# Mutating a nanobody against cellulose synthase

The target is cellulose synthase from Sphaerotilaceae, possibly a single domain of it.

Target sequence: MKRPTSDHDYHQQHQCSRQWRPFLLCLGQELAERLGPDGARALMRRLGGAMSRERPLPALELLPDLEAAMNTLWSDMDWGWVELQDTGDALRIVHHCAPLDAAFGVSARAWSGALLEGAYEQWLKAAGAGERLRVRQMPGSSNSPDTTLVFVLTS

Starting nanobody, numbered sequentially along the chain: QVQLVESGGGSVQAGGSLRLSCAASGSLSNIKAMGWFRQAPGKEREGVAALTRSGTYTYYADSVKGRFTVSLDNAKNTVYLQMNSLKPEDTALYYCAASEFKMLGLIAPVVYDYWGQGTQVTVSA

A model of the two together, with the target as the first chain:
């Protein structure tokens, strides 16, 4: 294994099992080629929703408790951690250290974040959010040099 | 369906007080939170104060903390906003809103499903 040349290189080399990484990289390229970016995003959203249905949250009333419960599940999966922010204008979801670049490659950033859209949307629906509410990645959040992604709850 | 009717708006001089009321009616069994929002001319609608119907959580915008108090009378299905030490920058159209999102006393407008018509509050210098 080549020595990493940055913190990002080190993270990317160690955030996905060596057993699975070659398969996931090729899968991601095939998904993008066959489905296009919109099709890949739709599939990722469905997969993220399914992952969250497999790992339901307990019944909770407060935003800090929801954040803590989500972080217990993310920590158990080695999927980083989340910060939930009610700014008065919006509910923001800030996901730190997601392993998506390590799994699907940096070139997949156009569509891989949709997995977290689906995951958060499923959890929020189960917590009582109405059918009209959606989770969407904020424009430009994929430009981060670390693996932080930012989403908003929208209608 | 849910109906929300605000009252108690009006004009007051800076330093004065007003109390807003919002009576909720209709099919309220799924309503989990109620709150107050405001919109000044040319600005985005913003959360002012909110609470869960269970009473476990209250939320205040930083700009109103210590001056405004939200409360709920579940027997009357009425939410109140007591506004003290009013400032000219509190001038806005104030809306009552209700949400089916059981989790949160959030002040983000997007989570609120039902809205009143609004009541004007005007604070003169």
């Amino acid at each position: 294994m080549k020595r990493p040349t940055s913190d990002h290189d080190y993270h990317q080399q160690h955030q996905c099992s060596r057993q699975w990484r070659p398969f996931l990289l090729c899968l991601g390229q095939e998904l993008a080629e066959r489905l296009g970016p919109d099709g890949a995003r739709a599939l990722m959203r469905r997969l993220g929703g399914a992952m969250s249905r497999e790992r339901p949250l307990p019944a909770l009333e407060l935003l800090p408790d929801l954040e803590a419960a989500m972080n217990t599940l993310w920590s158990d999966m080695d999927w980083g951690w989340v910060e939930l922010q009610d700014t008065g204008d919006a509910l923001r979801i800030v996901h730190h250290c997601a392993p998506l670049d390590a799994a699907f490659g940096v070139s997949a950033r156009a569509w891989s974040g949709a997995l977290l859209e689906g995951a958060y949307e499923q959890w929020l629906k189960a917590a009582g959010a109405g059918e009209r509410l959606r989770v969407r990645q904020m424009p430009g959040s994929s430009n981060s040099p670390d693996t932080t992604l930012v989403f908003v709850l929208t209608s | 369906q849910v109906q929300l009717v605000e009252s108690g708006g009006g004009s007051v001089q800076a330093g004065g007080s007003l109390r807003l009321s919002c009576a909720a009616s209709g099919s309220l069994s799924n309503i989990k939170a109620m709150g107050w929002f405001r919109q000044a001319p040319g600005k985005e609608r913003e959360g002012v104060a909110a609470l869960t119907r269970s009473g476990t959580y209250t939320y205040y915008a930083d700009s109103v903390k210590g001056r405004f108090t939200v409360s709920l009378d579940n027997a009357k299905n009425t939410v109140y906003l007591q506004m003290n030490s009013l400032k000219p920058e509190d001038t806005a159209l104030y809306y009552c809103a209700a949400s089916e999102f059981k989790m949160l006393g959030l002040i983000a407008p997007v989570v609120y499903d039902y809205w009143g018509q609004g009541t004007q509050v005007t604070v003169s210098a």

Every structure and binding effect described here is computed rather than measured.

## Trial 1: threonine 56 to lysine

Binder Thr56, in CDR2, rests against target Glu61. Mutating it to lysine has essentially no predicted effect on binding, so the parent sequence stays as it is. A backbone hydrogen bond appears between binder Gly47 and target Gly88, but the lysine finds no lasting partner despite the nearby carboxylate.

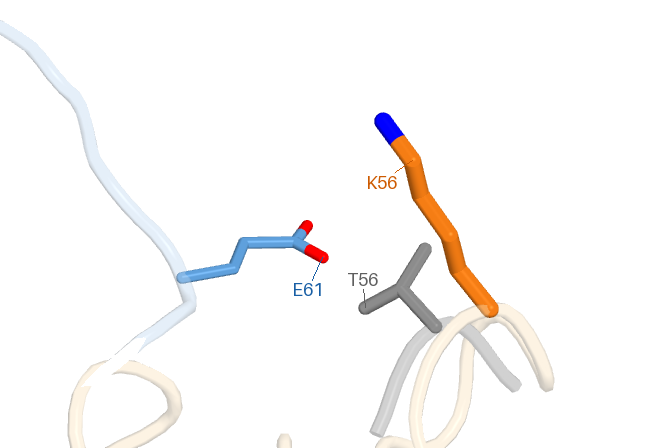
Threonine 56 to lysine beside target Glu61, with the old side chain gray, the new one orange and target residues blue. These views use one predicted model apiece and draw its polar contacts as dashes; the text goes by what most predictions agree on, which may be fewer bonds.

## Trial 2: lysine 102 to valine

Binder Lys102, in CDR3, only grazes target Ala59, Leu60 and Ala127. The change to valine is predicted to help binding and is carried forward.

Val102 settles against target Leu60 and Glu61. Binder Met103 trades its packing on those residues for a backbone hydrogen bond with Glu61, binder Phe101 reaches target Leu124, and binder Lys32 hydrogen-bonds to the backbone of target Ala127. A compact, uncharged side chain probably lets the loop seat better on this largely nonpolar surface.

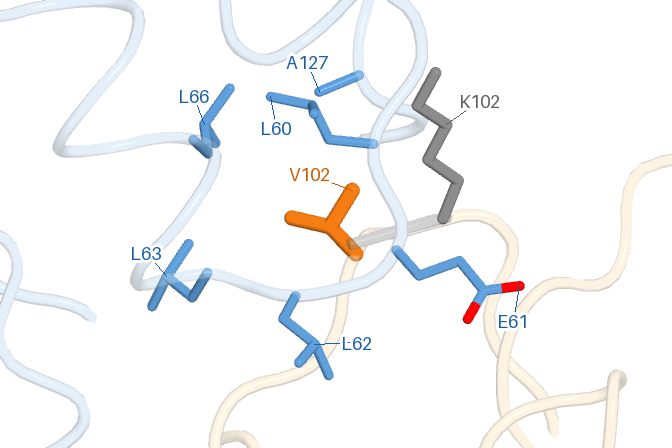
Lysine 102 to valine near target Leu60, Glu61 and Ala127, with the old binder superposed on the new pose.

## Trial 3: glutamate 100 to tryptophan

In CDR3, Glu100 lightly brushes target Ala127 and Gly128. Relative to the parent sequence, tryptophan makes the nanobody a far poorer predicted binder, and Glu100 stays. The variant cannot be placed reliably on the target; perhaps the indole is too bulky so near the target backbone.

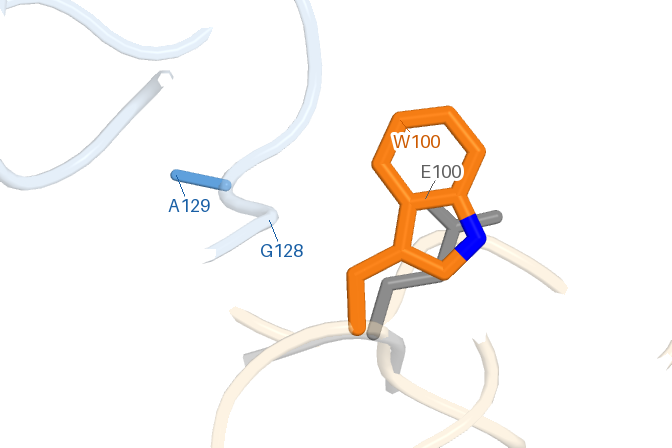
Glutamate 100 to tryptophan beside target Gly128 and Ala129.

## Trial 4: tyrosine 59 to aspartate

Binder Tyr59, in CDR2, lies against target Leu62. The computed effect of aspartate on binding is strongly unfavorable, so tyrosine remains. No dependable complex emerges, plausibly because a short, charged side chain cannot cover a leucine as an aromatic ring does.

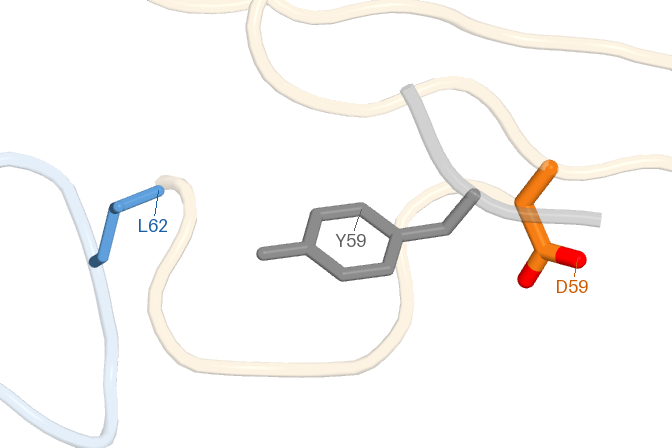
Tyrosine 59 to aspartate beside target Leu62.

## Trial 5: leucine 106 to isoleucine

Leu106, midway along CDR3, makes only glancing contact with target Asp86. The change to isoleucine is expected to hurt binding and is dropped.

The local contact is much the same, but binder Met103 loses its backbone hydrogen bonds to target Glu61 and Leu63, and binder Lys32 loses its bond to target Ala127. Branching next to the backbone may shift the whole loop.

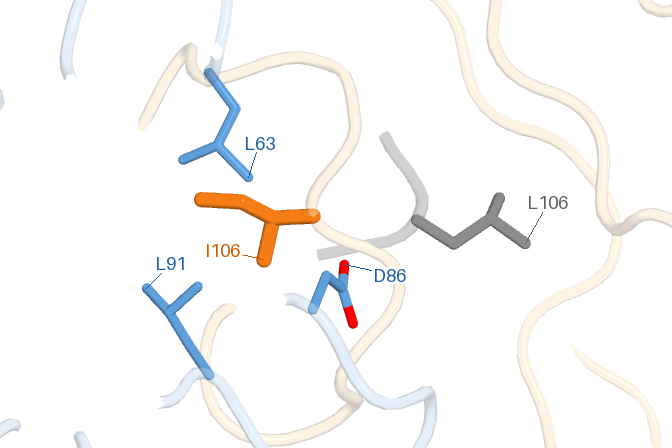
Leucine 106 to isoleucine near target Leu63, Asp86 and Leu91, with the old binder superposed on the new pose.

## Trial 6: leucine 104 to lysine

CDR3's Leu104 leans on target Leu63. Compared with the parent sequence, the lysine variant is modelled as a much poorer binder and is discarded. Its placement is uncertain, but partly burying a long, charged side chain against a leucine is a likely cost.

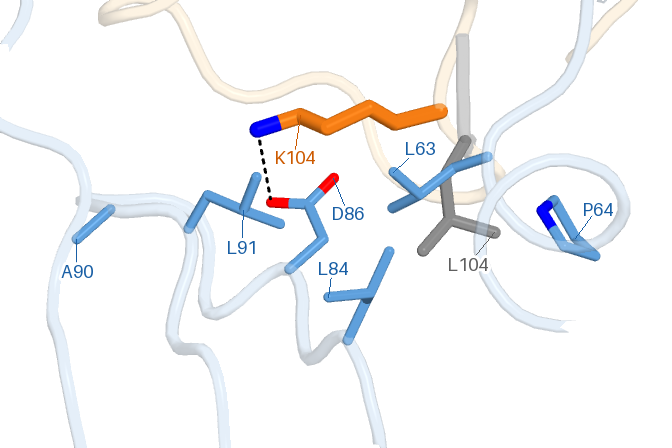
Leucine 104 to lysine near target Leu63, Leu84 and Asp86.

## Trial 7: methionine 103 to arginine

Binder Met103 lies on target Leu62 while its backbone hydrogen-bonds to those of target Glu61 and Leu63. Arginine has a strongly unfavorable predicted effect on binding, and methionine is retained. There is no trustworthy pose to inspect, though a charge against Leu62 could disturb both the packing and the backbone pairing.

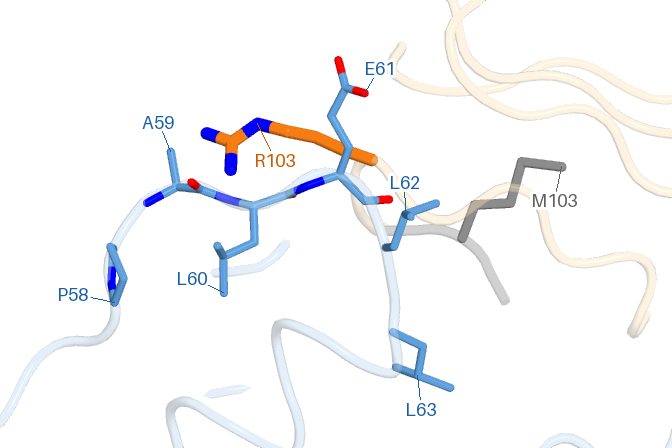
Methionine 103 to arginine near target Glu61, Leu62 and Leu63, with the variant superposed on the earlier pose.

## Trial 8: phenylalanine 101 to leucine

CDR3's Phe101 sits where a target helix runs into a loop, touching Leu124, Ala127, Gly128 and Ala129. The change to leucine hurts computed binding and is not kept.

Leucine holds the other contacts but no longer reaches target Leu124. At target Ala127, a backbone hydrogen bond from binder Val102 replaces the bond from binder Lys32. The smaller side chain seems to underfill the site.

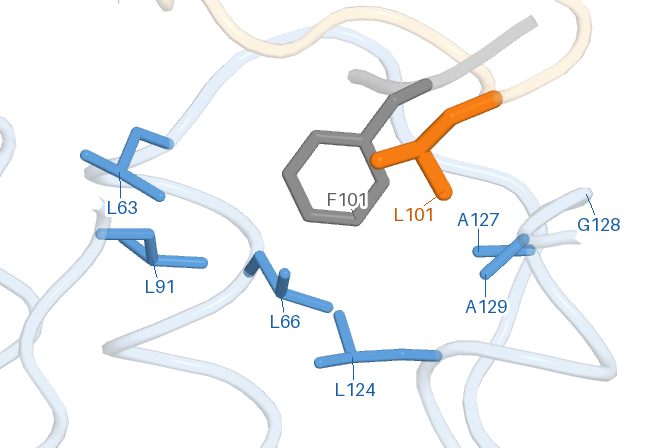
Phenylalanine 101 to leucine among target Leu63, Leu66, Leu91, Leu124 and Ala127.

## Trial 9: leucine 104 to threonine and proline 109 to tyrosine

In CDR3, Leu104 contacts target Leu63, while Pro109 skims target Gly88 and Asp89. Relative to the parent sequence, threonine and tyrosine together make a better predicted binder, and both are carried forward.

Thr104 keeps the Leu63 contact, so a large hydrophobe is apparently unnecessary there, and Tyr109 lies against Asp89. Fuller contact with that target loop may help, but neither mutation can be credited alone.

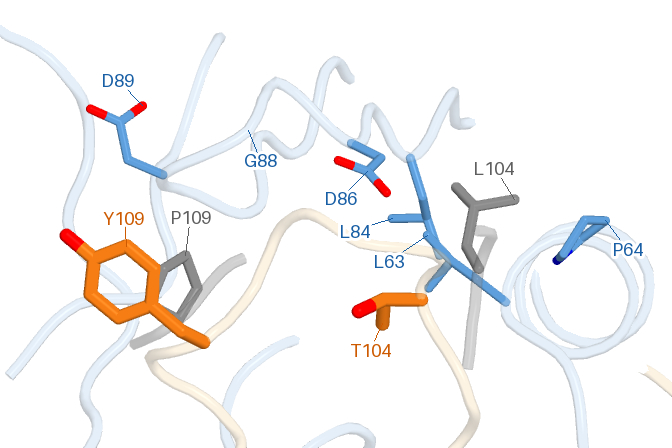
Leucine 104 to threonine and proline 109 to tyrosine near target Leu63, Asp86, Gly88 and Asp89.

## Trial 10: alanine 108 to methionine and aspartate 113 to serine

Binder Ala108 just reaches target Gly88, and Asp113, late in CDR3, forms a salt bridge with target Arg132. The pair's modelled effect on binding is unfavorable, so neither mutation is kept.

Met108 gains contact with target Asp86, Ala90 and Leu91. Ser113, however, has no steady partner, and binder Val110 loses its backbone hydrogen bond to Arg132. Releasing the arginine probably outweighs the added packing, although the mutations are not tested separately.

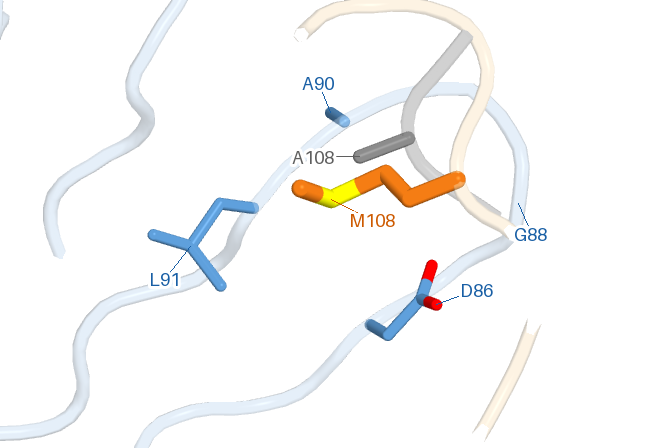
Alanine 108 to methionine near target Asp86, Gly88, Ala90 and Leu91.

## Trial 11: tyrosine 112 to phenylalanine

CDR3's Tyr112 has only marginal contact with target Arg132. The change to phenylalanine, which simply removes the hydroxyl, is predicted to hurt binding severely, and tyrosine stays. No reliable pose results, and the contacts do not explain the loss. The hydroxyl might support the nanobody's own loop conformation.

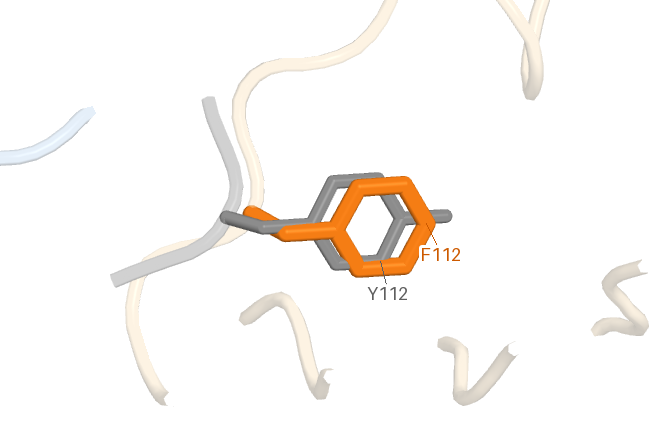
Tyrosine 112 to phenylalanine, superposed on the earlier pose, with no target residue close enough to draw.

## Trial 12: phenylalanine 101 to arginine

Binder Phe101 now nestles among target Leu66, Leu91 and Leu124, as well as Ala127 through Ala129. Against the parent sequence, arginine gives a far poorer computed binder and is rejected. The complex is no longer well defined, presumably because this leucine-lined site offers nothing to offset a buried charge.

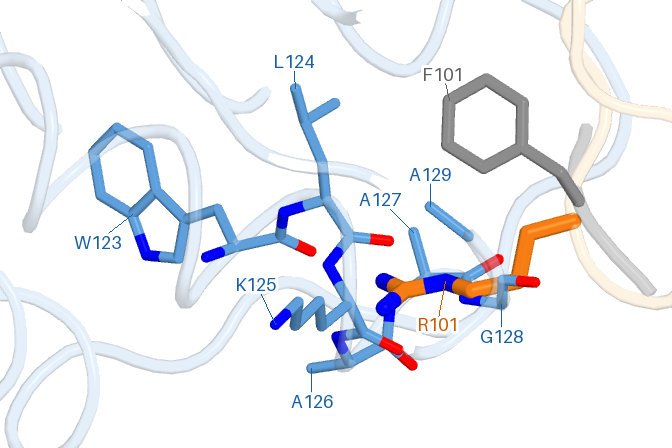
Phenylalanine 101 to arginine near target Trp123 through Ala129, superposed on the earlier pose.

## Trial 13: leucine 106 to isoleucine and tyrosine 112 to phenylalanine

Binder Leu106 and Tyr112 lightly touch target Asp86 and Arg132, respectively. The predicted effect of mutating both is strongly unfavorable, and the parent sequence stands. The variant has no convincing placement. Each mutation is unfavorable alone, and neither rescues the other.

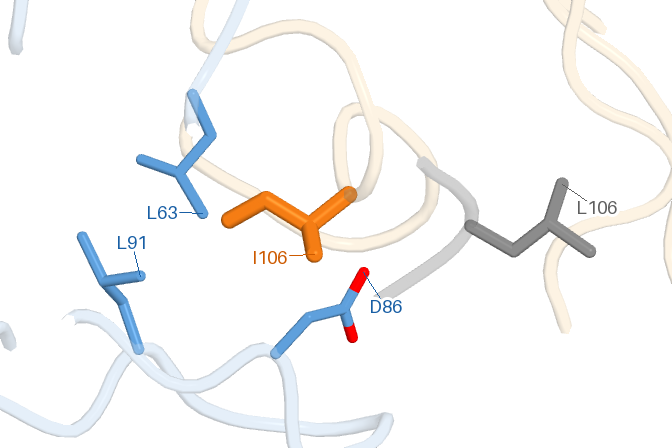
Leucine 106 to isoleucine near target Leu63, Asp86 and Leu91, superposed on the earlier pose.

## Trial 14: aspartate 113 to phenylalanine

Binder Asp113 pairs its charge with target Arg132. The change to phenylalanine sharply hurts modelled binding, so aspartate remains. No credible pose is found. Like serine, phenylalanine cannot form the salt bridge, and its bulk may add a further penalty.

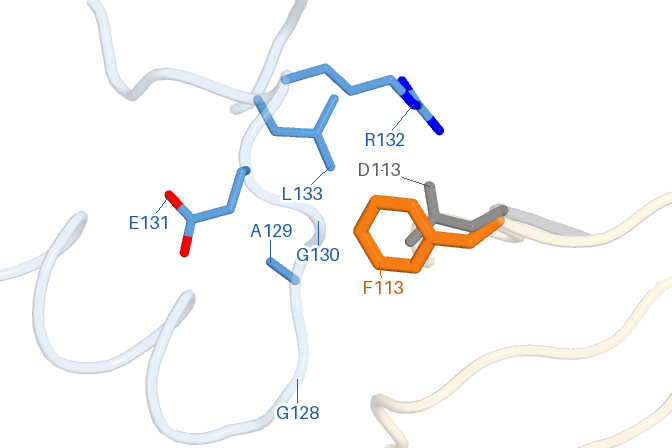
Aspartate 113 to phenylalanine near target Gly128 through Leu133, superposed on the earlier pose.

## Trial 15: tyrosine 109 to lysine

Binder Tyr109 rests on target Asp89. Relative to the parent sequence, lysine makes a roughly equivalent predicted binder, and tyrosine is kept. Lys109 forms a salt bridge with Asp89 and a backbone hydrogen bond with target Gly88. The ion pair may merely repay the cost of desolvation and lost ring packing.

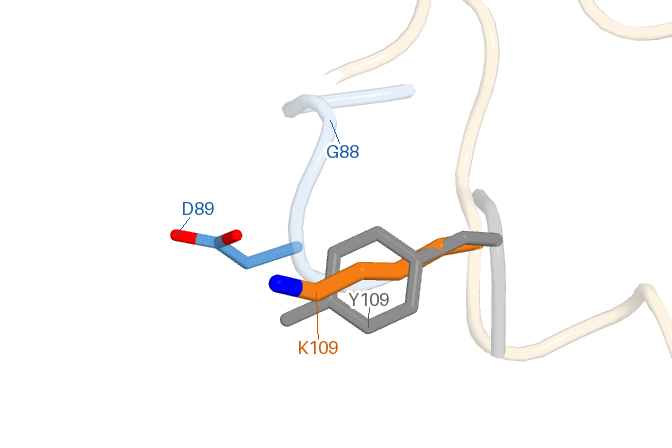
Tyrosine 109 to lysine beside target Gly88 and Asp89.

## Trial 16: isoleucine 107 to leucine

CDR3's Ile107 sits against target Asp86 and Gly88. The computed effect of leucine on binding is favorable, and it joins the parent sequence.

The backbones of binder Leu107 and Gly105 now hydrogen-bond to Asp86. Binder Phe101 also reaches target Leu63, and binder Tyr57 meets target Glu61. Moving the branch away from the backbone probably lets the loop curl around the carboxylate.

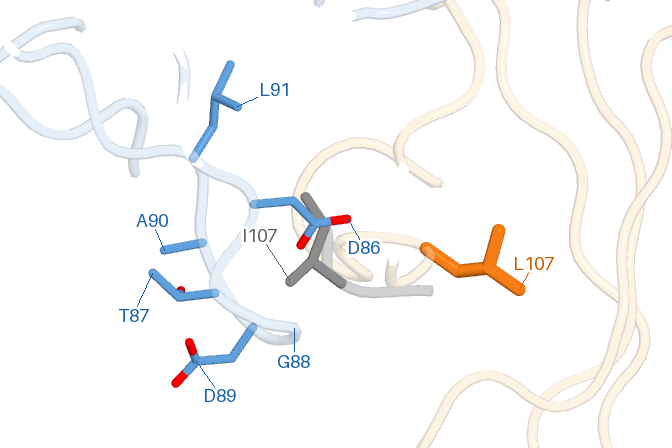
Isoleucine 107 to leucine near target Asp86 through Leu91.

## The final design and what the target favors

The best design combines lysine 102 to valine, leucine 104 to threonine, isoleucine 107 to leucine and proline 109 to tyrosine. It is predicted to bind far better than the starting nanobody, with moderate confidence in the modelled interface.

Final sequence: QVQLVESGGGSVQAGGSLRLSCAASGSLSNIKAMGWFRQAPGKEREGVAALTRSGTYTYYADSVKGRFTVSLDNAKNTVYLQMNSLKPEDTALYYCAASEFVMTGLLAYVVYDYWGQGTQVTVSA

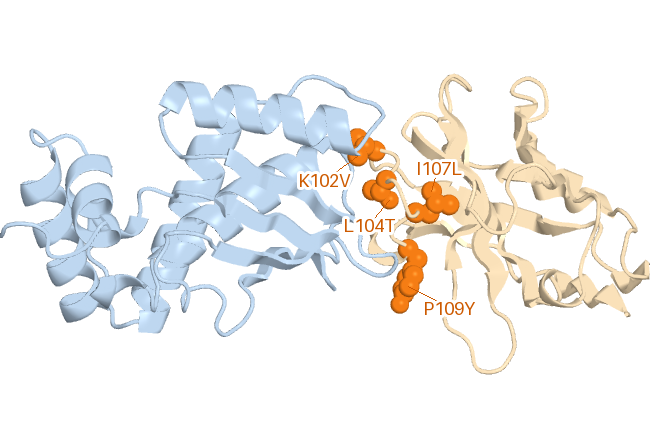
The final complex, with the target pale blue, the binder pale orange and the mutated side chains as orange spheres.

The predictions favor an interface carried mainly by CDR3, with uncharged side chains over the target's leucines. On the binder, that means an aromatic ring at 101, a compact valine at 102, methionine at 103 with its backbone paired to the target, and a neutral residue such as threonine at 104. CDR2 contributes around target Glu61 and Leu62, with tyrosine preferred to aspartate at binder position 59.

The favored polar anchors are target Asp86, cradled by binder Thr104 and the backbone of residues 105 through 108, and target Arg132, held by binder Asp113 and the Val110 backbone. Leucine is preferred to isoleucine at binder positions 106 and 107, while 109 accepts tyrosine or lysine.

In the binder, the predictions argue against positive charge at 101 through 104, a smaller residue at 101, tryptophan at 100, and losing either the Tyr112 hydroxyl or the Asp113 carboxylate. Simply placing lysine near a target acid, at 56 or 109, brings no expected gain.